Tuning a minibinder against a Legionella ThiS family protein

The target, a ThiS family protein from Legionella: MAKVNVHSSLVRFTDNQNQLELPIDNTSQLIPLLCQYYEKLRANILDSDGALTPYVNIYVNGKNLNQLQDIPISENDNIDIVTALVGG

The starting binder, 87 residues long: SNDASLDDLSFAEQEDLMFDTADIFAANKGMSADELYELAKREIKEKLGEKLLLAFEEHFRDNKELQIKHYLDSRPQMDALRAKRLQ

Folding the sequences together gives this model.
């Protein structure tokens, strides 16, 4: 089970949990599994095309997910979902 | 208090805070994360006032360094959004 840290401004979309445990085995599964387990996140982190909105990034051990090739995830990895102050 | 500051902002206030913060970080990119945070804190207070300063502090309380990196990584997207809203 991977641990995912959620910025406080997004916690209301993850059942008030600031740290999630998800069965993520690699980085390509991050977004699909987050949205599968937390439906409210989908509308607040994805645009209509299914890509992350400009306001949101996911970091794996401090490296932006959009700069990573698909790599394995273990329980020792630090995954963070962050957002800028939300605009429209 | 600490739980309500971001939820108390109007949409316009959120945009002002977001864009001004992004501008401060981009203009001072060579500074350390701690220096950027303290500079932004002072400029937000002076320009936007105490209400938005409290929201700024709450927003950056969790994982300050990564949040600053996030604003820097997202600069092109934020510039595009601001340009569209000025049209």
């Amino acid at each position: 089970m991977a641990k995912v840290n959620v910025h406080s401004s997004l916690v209301r979309f993850t059942d008030n949990q600031n740290q999630l445990e998800l069965p993520i085995d690699n980085t390509s599964q991050l977004i699909p599994l987050l949205c599968q387990y937390y439906e409210k996140l989908r509308a607040n982190i994805l645009d209509s095309d299914g890509a992350l909105t400009p306001y949101v990034n996911i970091y794996v051990n401090g490296k932006n997910l959009n700069q990573l090739q698909d790599i394995p995830i273990s329980e020792n990895d630090n995954i963070d979902i962050v957002t800028a102050l939300v605009g429209g | 208090s600490n739980d309500a500051s971001l939820d108390d902002l109007s949409f316009a206030e959120q945009e002002d805070l977001m864009f001004d913060t992004a501008d401060i970080f981009a203009a001072n990119k060579g500074m350390s994360a701690d220096e950027l945070y303290e500079l932004a804190k002072r400029e937000i207070k002076e320009k936007l006032g105490e209400k938005l300063l409290l929201a700024f502090e709450e927003h950056f309380r969790d994982n300050k360094e990564l949040q600053i990196k996030h604003y820097l990584d997202s600069r092109p997207q934020m510039d595009a959004l601001r340009a569209k809203r000025l049209q």

The site spans the target's strand residues H7, N57, Y59, D80, V82 and T83, nearby loop residues such as S8, P54 and Y55, and the tail from A84 onward. The binder meets it mainly with helix 1, the end of helix 3 and one face of helix 4.

Every structure and binding outcome here is computed, not measured. Each step makes a pair of swaps in the incumbent, the best design so far, so neither swap can usually take sole credit or blame.

Is the F11K and Y71F variant worse at binding than the starting design? No, it is predicted to be better, and becomes the incumbent. In helix 1, F11 only grazes the target's G87, whereas lysine rests against V86. In helix 4, losing the tyrosine hydroxyl costs a hydrogen bond to the target's L85 backbone, but F71 lies against both A84 and L85. A plain ring may suit this greasy tail.

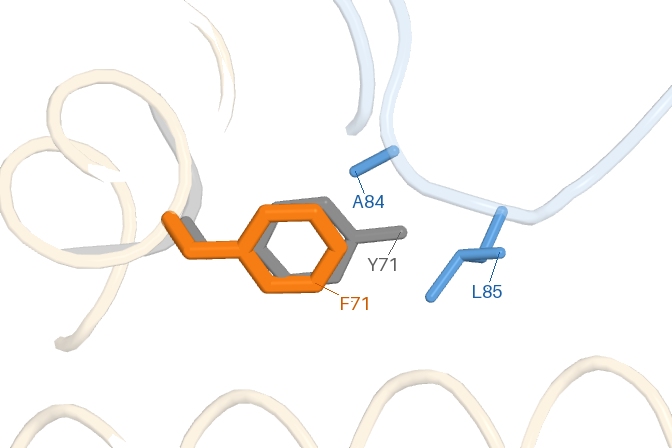
Y71F beside the target's A84 and L85, with the old side chain gray, the new one orange and target residues blue. In every panel, a dashed line is a polar contact in that particular model; the text follows the consensus of the predictions, so the two can differ.

Would passing over E15L and H70S mean missing a better binder? Yes, predicted binding improves, and both swaps stay. E15, in helix 1, has no steady partner, while leucine reaches the target's L85. In helix 4, H70 spreads across the target's V56, N57, Y59 and V82 to A84. Serine touches less, but keeps a hydrogen bond to N57 and adds backbone hydrogen bonds with N57 and Y59. A small side chain perhaps lets the helix sit more snugly on the strand.

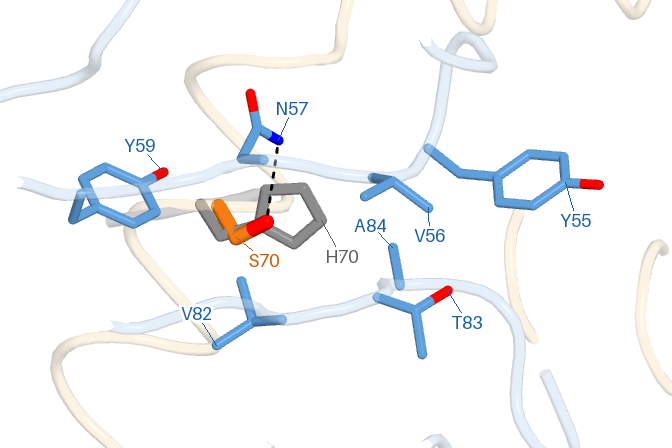
H70S among the target's N57, Y59, V82 and their neighbors.

If we swap in Q67E and S70H, does the binder hold on any differently? Yes, its modelled hold weakens. In helix 4, glutamate loses Q67's hydrogen bonds to the target's H7 and T83 backbone, though it touches H7 and V82. Histidine regains its broad footprint at the expense of serine's backbone bonds with N57 and Y59. Either loss could matter.

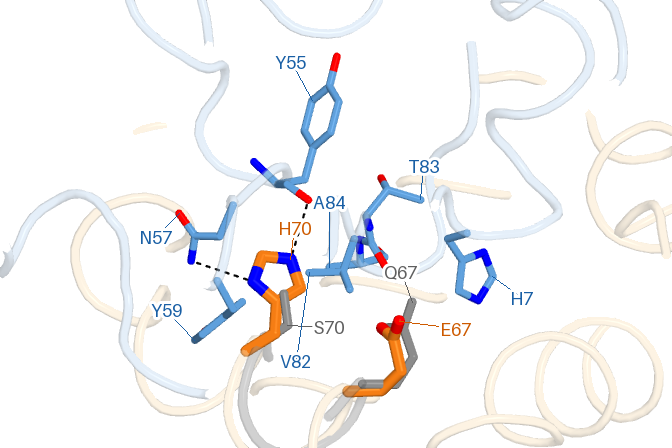
S70H and Q67E with the target's H7, N57, Y59 and V82.

After A55V and S70H, does the binder bind more or less avidly? Less avidly, the prediction says. Position 55, in the binder's helix 3, hardly reaches the target's tail with either side chain. H70 again displaces serine's backbone bonds with the strand, making it the likelier culprit.

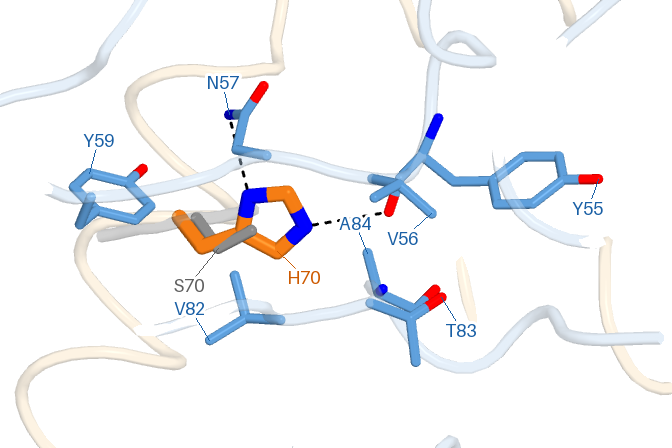
S70H against the target's Y55 to N57, Y59 and V82 to A84.

Is the variant with L6F and F71Q going to bind worse? Yes, it is expected to. In the binder's opening loop, L6 just brushes the target's V86, while phenylalanine covers L85 to G87. Q71 touches the target's A84 and L85 and hydrogen bonds to the L85 backbone, as the original tyrosine did. The added contacts don't explain the decline, though a polar group may suit position 71 poorly.

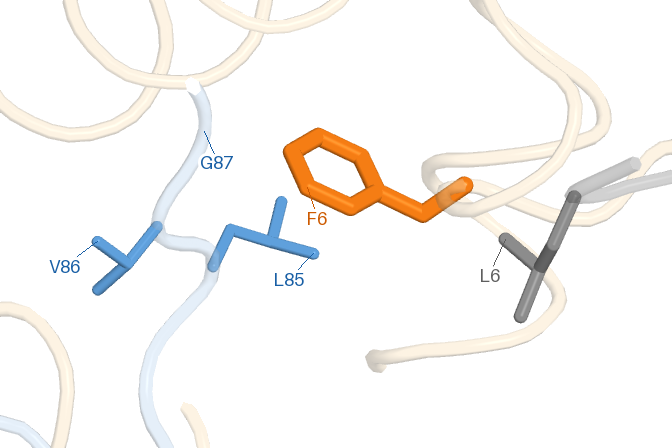
L6F by the target's L85, V86 and G87, with the old binder laid onto the new pose.

Do A55L and Q67I make the binder worse? No, predicted binding is better, and this is the new incumbent. L55 remains at the fringe of the interface. I67 gives up glutamine's hydrogen bonds to the target's H7 and T83 and leans on V82, a natural hydrophobic partner, so those bonds seem dispensable. Elsewhere, the binder's K11 gains a hydrogen bond to the target's Y55, and H59 moves its backbone bond from H7 to S8.

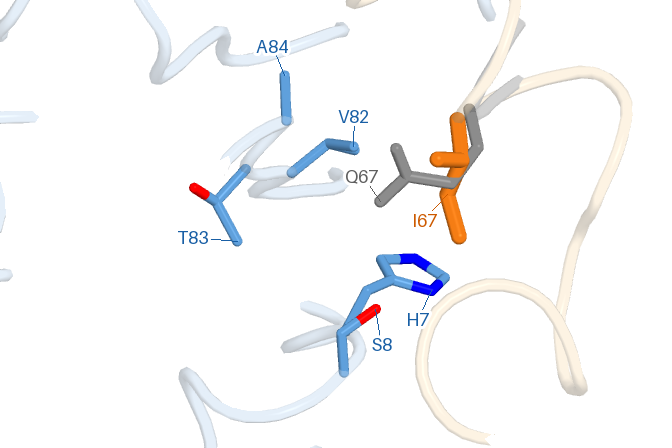
Q67I near the target's H7, V82 and T83.

Would we miss a better binder by skipping L9F and L66F? No, computed binding falls sharply. The binder's loop residue 9 goes from skimming the target's V86 to having no steady contact. In helix 4, F66 meets the same target residues as leucine: Y59, D80 and V82. The binder's S70 stops nestling against Y59, which could reflect crowding by the ring, but the contacts hardly account for so large a drop.

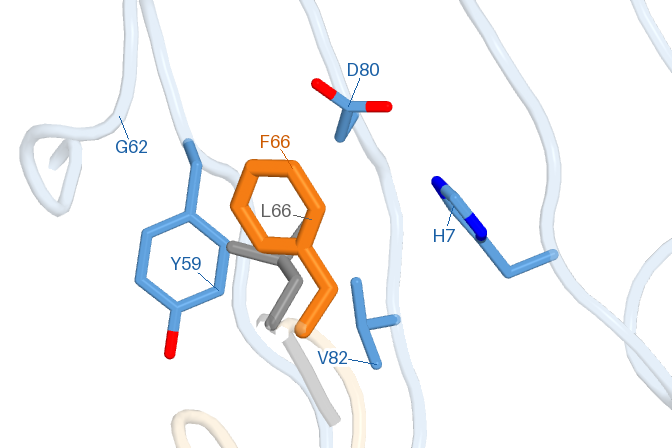
L66F with the target's Y59, D80 and V82.

Does swapping in H59E and D79E change the binder's hold? Yes, the predicted hold is far weaker. Position 79, in helix 4, makes no steady contact either way. H59, in helix 3, sits against the target's S8, T83 and V86 and hydrogen bonds to the T83 backbone. Glutamate bonds to H7 and S9 instead and leaves T83, while the binder's K11 and L15 lose L85. The histidine may anchor this part of the interface.

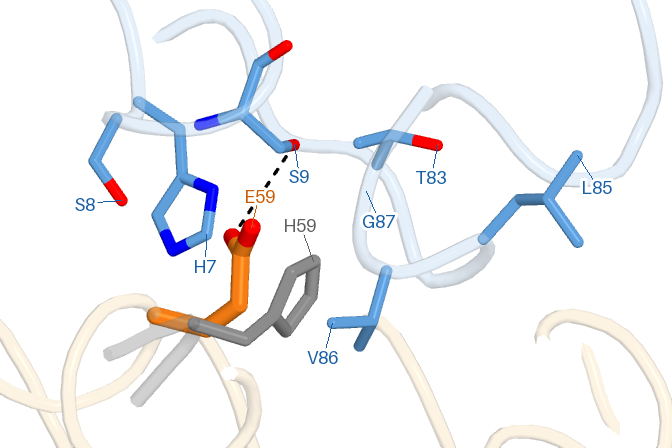
H59E among the target's H7, S8, S9, T83 and V86.

With D62E and Q77K, is binding more or less avid? Neither, going by the prediction, so the incumbent stays. The binder's loop residue 62 only grazes the target's H7 with either acid, and K77 in helix 4 touches P54 as glutamine does. The binder's K11 loses its hydrogen bond to the target's Y55 at no evident cost.

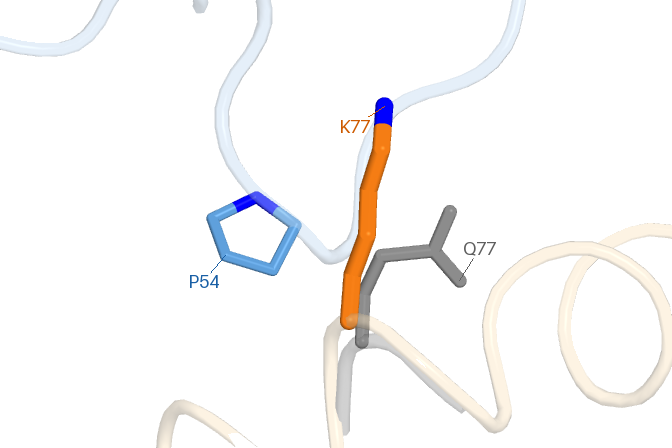
Q77K next to the target's P54.

Will L17V with D73E bind worse? No, about equally in the model, and neither swap is kept. V17 preserves helix 1's contact with the target's V86. In helix 4, the longer E73 retains aspartate's hydrogen bonds to the target's Y59 and N64. The binder's H59 loses touch with S8, suggesting that this part of its role is optional.

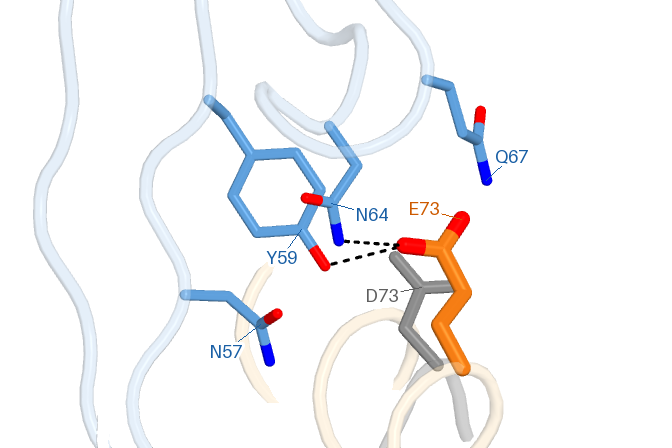
D73E with the target's Y59 and N64.

Is the Q14W and H59I variant a poorer binder? Yes, it is predicted to be far poorer. In helix 1, tryptophan trades Q14's contact with the target's L85 for V86. I59 keeps only a backbone hydrogen bond, now to H7. Its side chain cannot hydrogen bond to the target's T83 as histidine does, a plausible part of the loss.

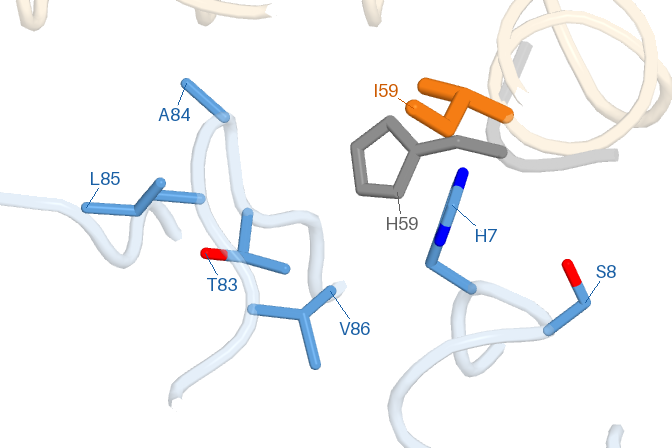
H59I near the target's H7, S8, T83 and V86.

Would leaving out H59R and K69D cost us a better binder? No, modelled binding declines steeply. Arginine reaches the target's V86 and makes a backbone bond to H7, but misses T83, and the binder's K11 and Q14 both come off L85. D69, in helix 4, stays against the target's Y59 and adds a backbone bond to it, so suspicion falls mainly on the arginine.

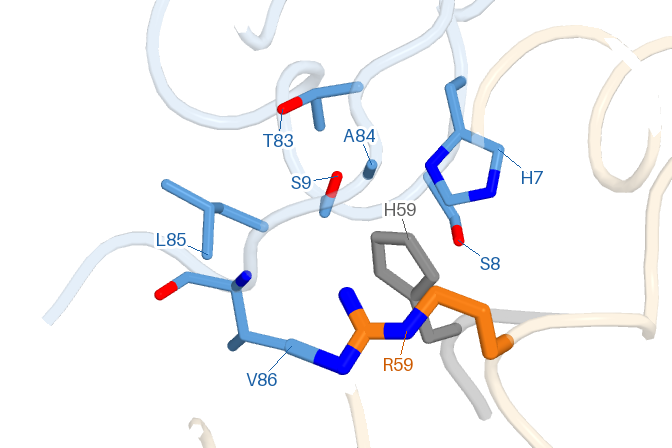
H59R near the target's H7, S8, T83 and V86.

If H59F and S70H go in, does the grip change? Yes, it is predicted to loosen. F59 lies along the target's H7 and T83 to V86, but its ring cannot hydrogen bond to T83. H70 touches more of the target than serine, yet loses the bonds to N57. Broader contact apparently does not make up for the missing hydrogen bonds.

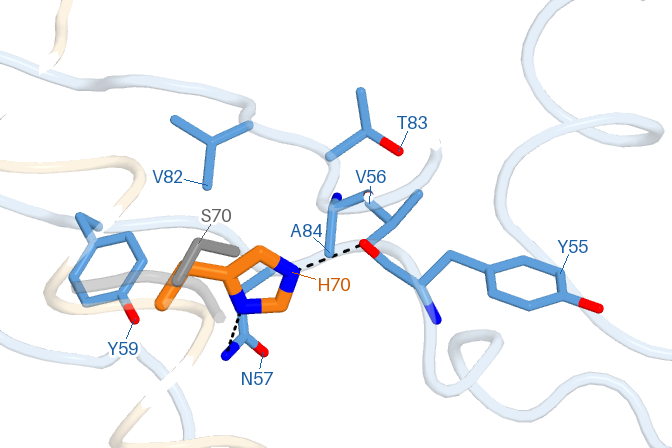
S70H with the target's Y55, N57, Y59 and V82.

After M18Q and H59E, does the binder bind more or less avidly? Much less avidly, by the computation. In helix 1, M18 lies against the target's Y55, A84 and L85; glutamine keeps L85 and bonds to the A84 backbone, but lets go of Y55. E59 bonds to the target's H7 and S8 and again abandons T83. Both swaps may hurt.

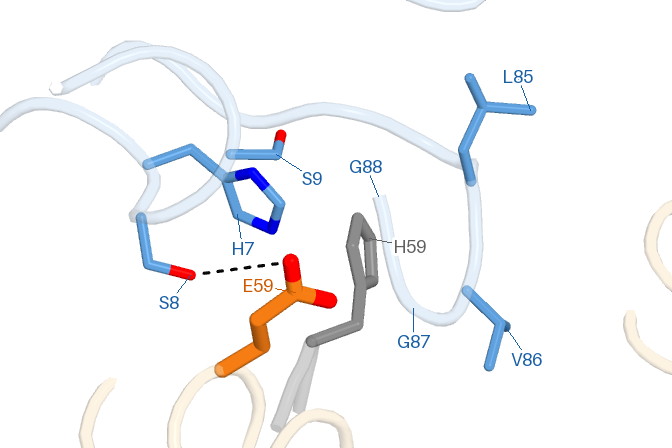
H59E among the target's H7, S8 and V86.

Are H59N and Q77F going to weaken binding? Yes, the predicted drop is large. F77 touches the target's P54 just as glutamine does. N59 bonds to the target's S9 and touches V86 but not T83, and the binder's L66 slips off V82. Although polar, asparagine seems unable to stand in for histidine.

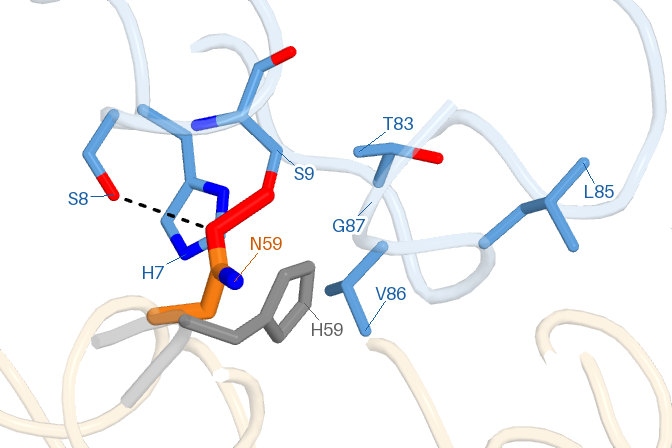
H59N near the target's S9, T83 and V86.

Would discarding L55I and L66I mean missing an improvement? No, expected binding is about the same, and the incumbent stands. The binder's I55 still only skims the target's tail. I66 loses the target's D80 but keeps Y59 and V82, which suggests that a mid-sized aliphatic side chain is enough there.

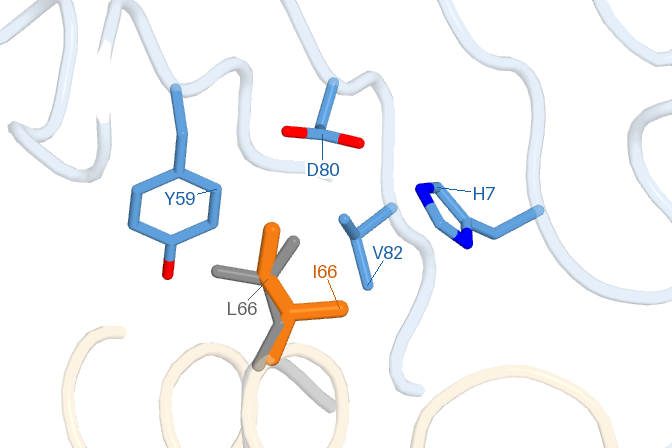
L66I with the target's Y59, D80 and V82.

With H59N and F71Y swapped in, does the binder hold on differently? Yes, less well in the prediction. N59 contacts the target's H7, S9 and V86, again without T83. Y71 stays against the target's A84 and adds a hydrogen bond to its backbone, but the pair still falls short.

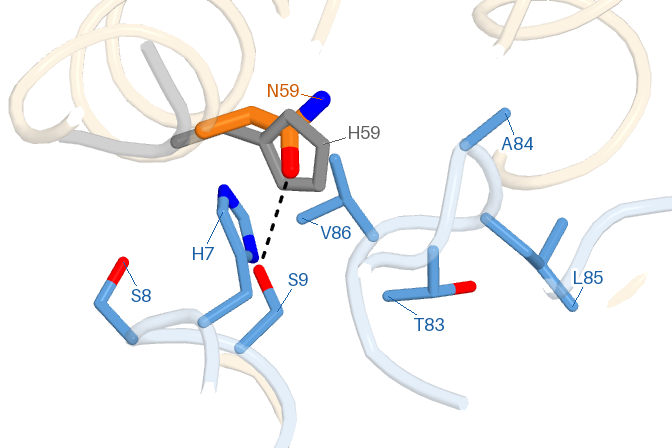
H59N among the target's H7, S9, T83 and V86.

Do H59N and S70H together make binding more or less avid? Far less avid, as modelled. N59 is left touching only the target's V86. H70 spreads widely and bonds to the target's Y55, N57 and Y59, but loses serine's backbone bond with N57, while the binder's S74 loses its bond to P54. H59F fares less badly alongside the same S70H, so a ring seems the better substitute at 59.

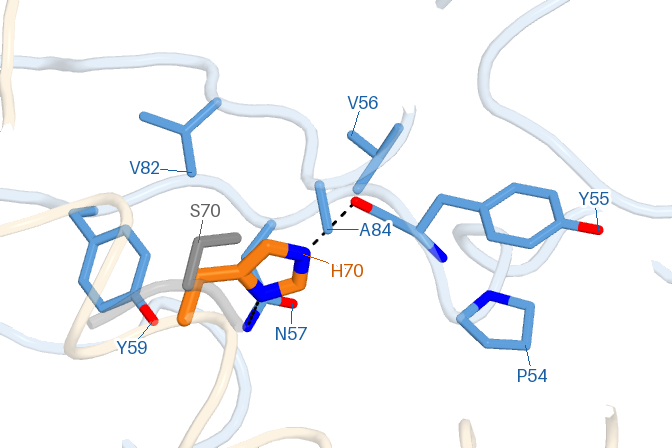
S70H with the target's P54, Y55, N57, Y59 and V82.

The best design overall carries F11K, E15L, A55L, Q67I, H70S and Y71F. It is predicted to bind far better than the start, with a confidently modelled interface.

Its sequence: SNDASLDDLSKAEQLDLMFDTADIFAANKGMSADELYELAKREIKEKLGEKLLLLFEEHFRDNKELIIKSFLDSRPQMDALRAKRLQ

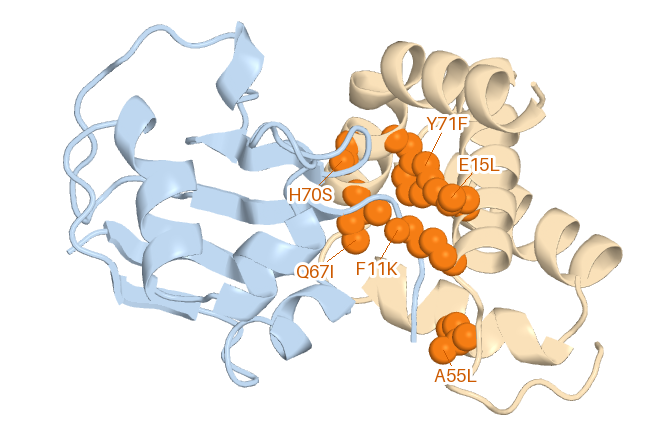
The final complex, with the target pale blue, the binder pale orange and the side chains that differ from the start as orange spheres.

So what does this target want? Along its A84 to V86 tail, the predictions favor hydrophobic cover from the binder's L15, L17, M18 and F71, helped by K11 and Q14. Along its strands, they favor aliphatic side chains at binder positions 66 and 67 against V82, a small serine at 70 bonding to N57 and Y59, and an acid at 73 for Y59 and N64. They also favor histidine at binder position 59, probably for its ring and its bond to the target's T83 backbone.

With the caveat that swaps come in pairs, the predictions argue against replacing H59, against histidine at 70, and more tentatively against phenylalanine at 66 or polar groups at 71. Modest changes at binder positions 17, 55, 62, 73 and 77 look tolerable, and extra contact alone does not reliably improve predicted binding.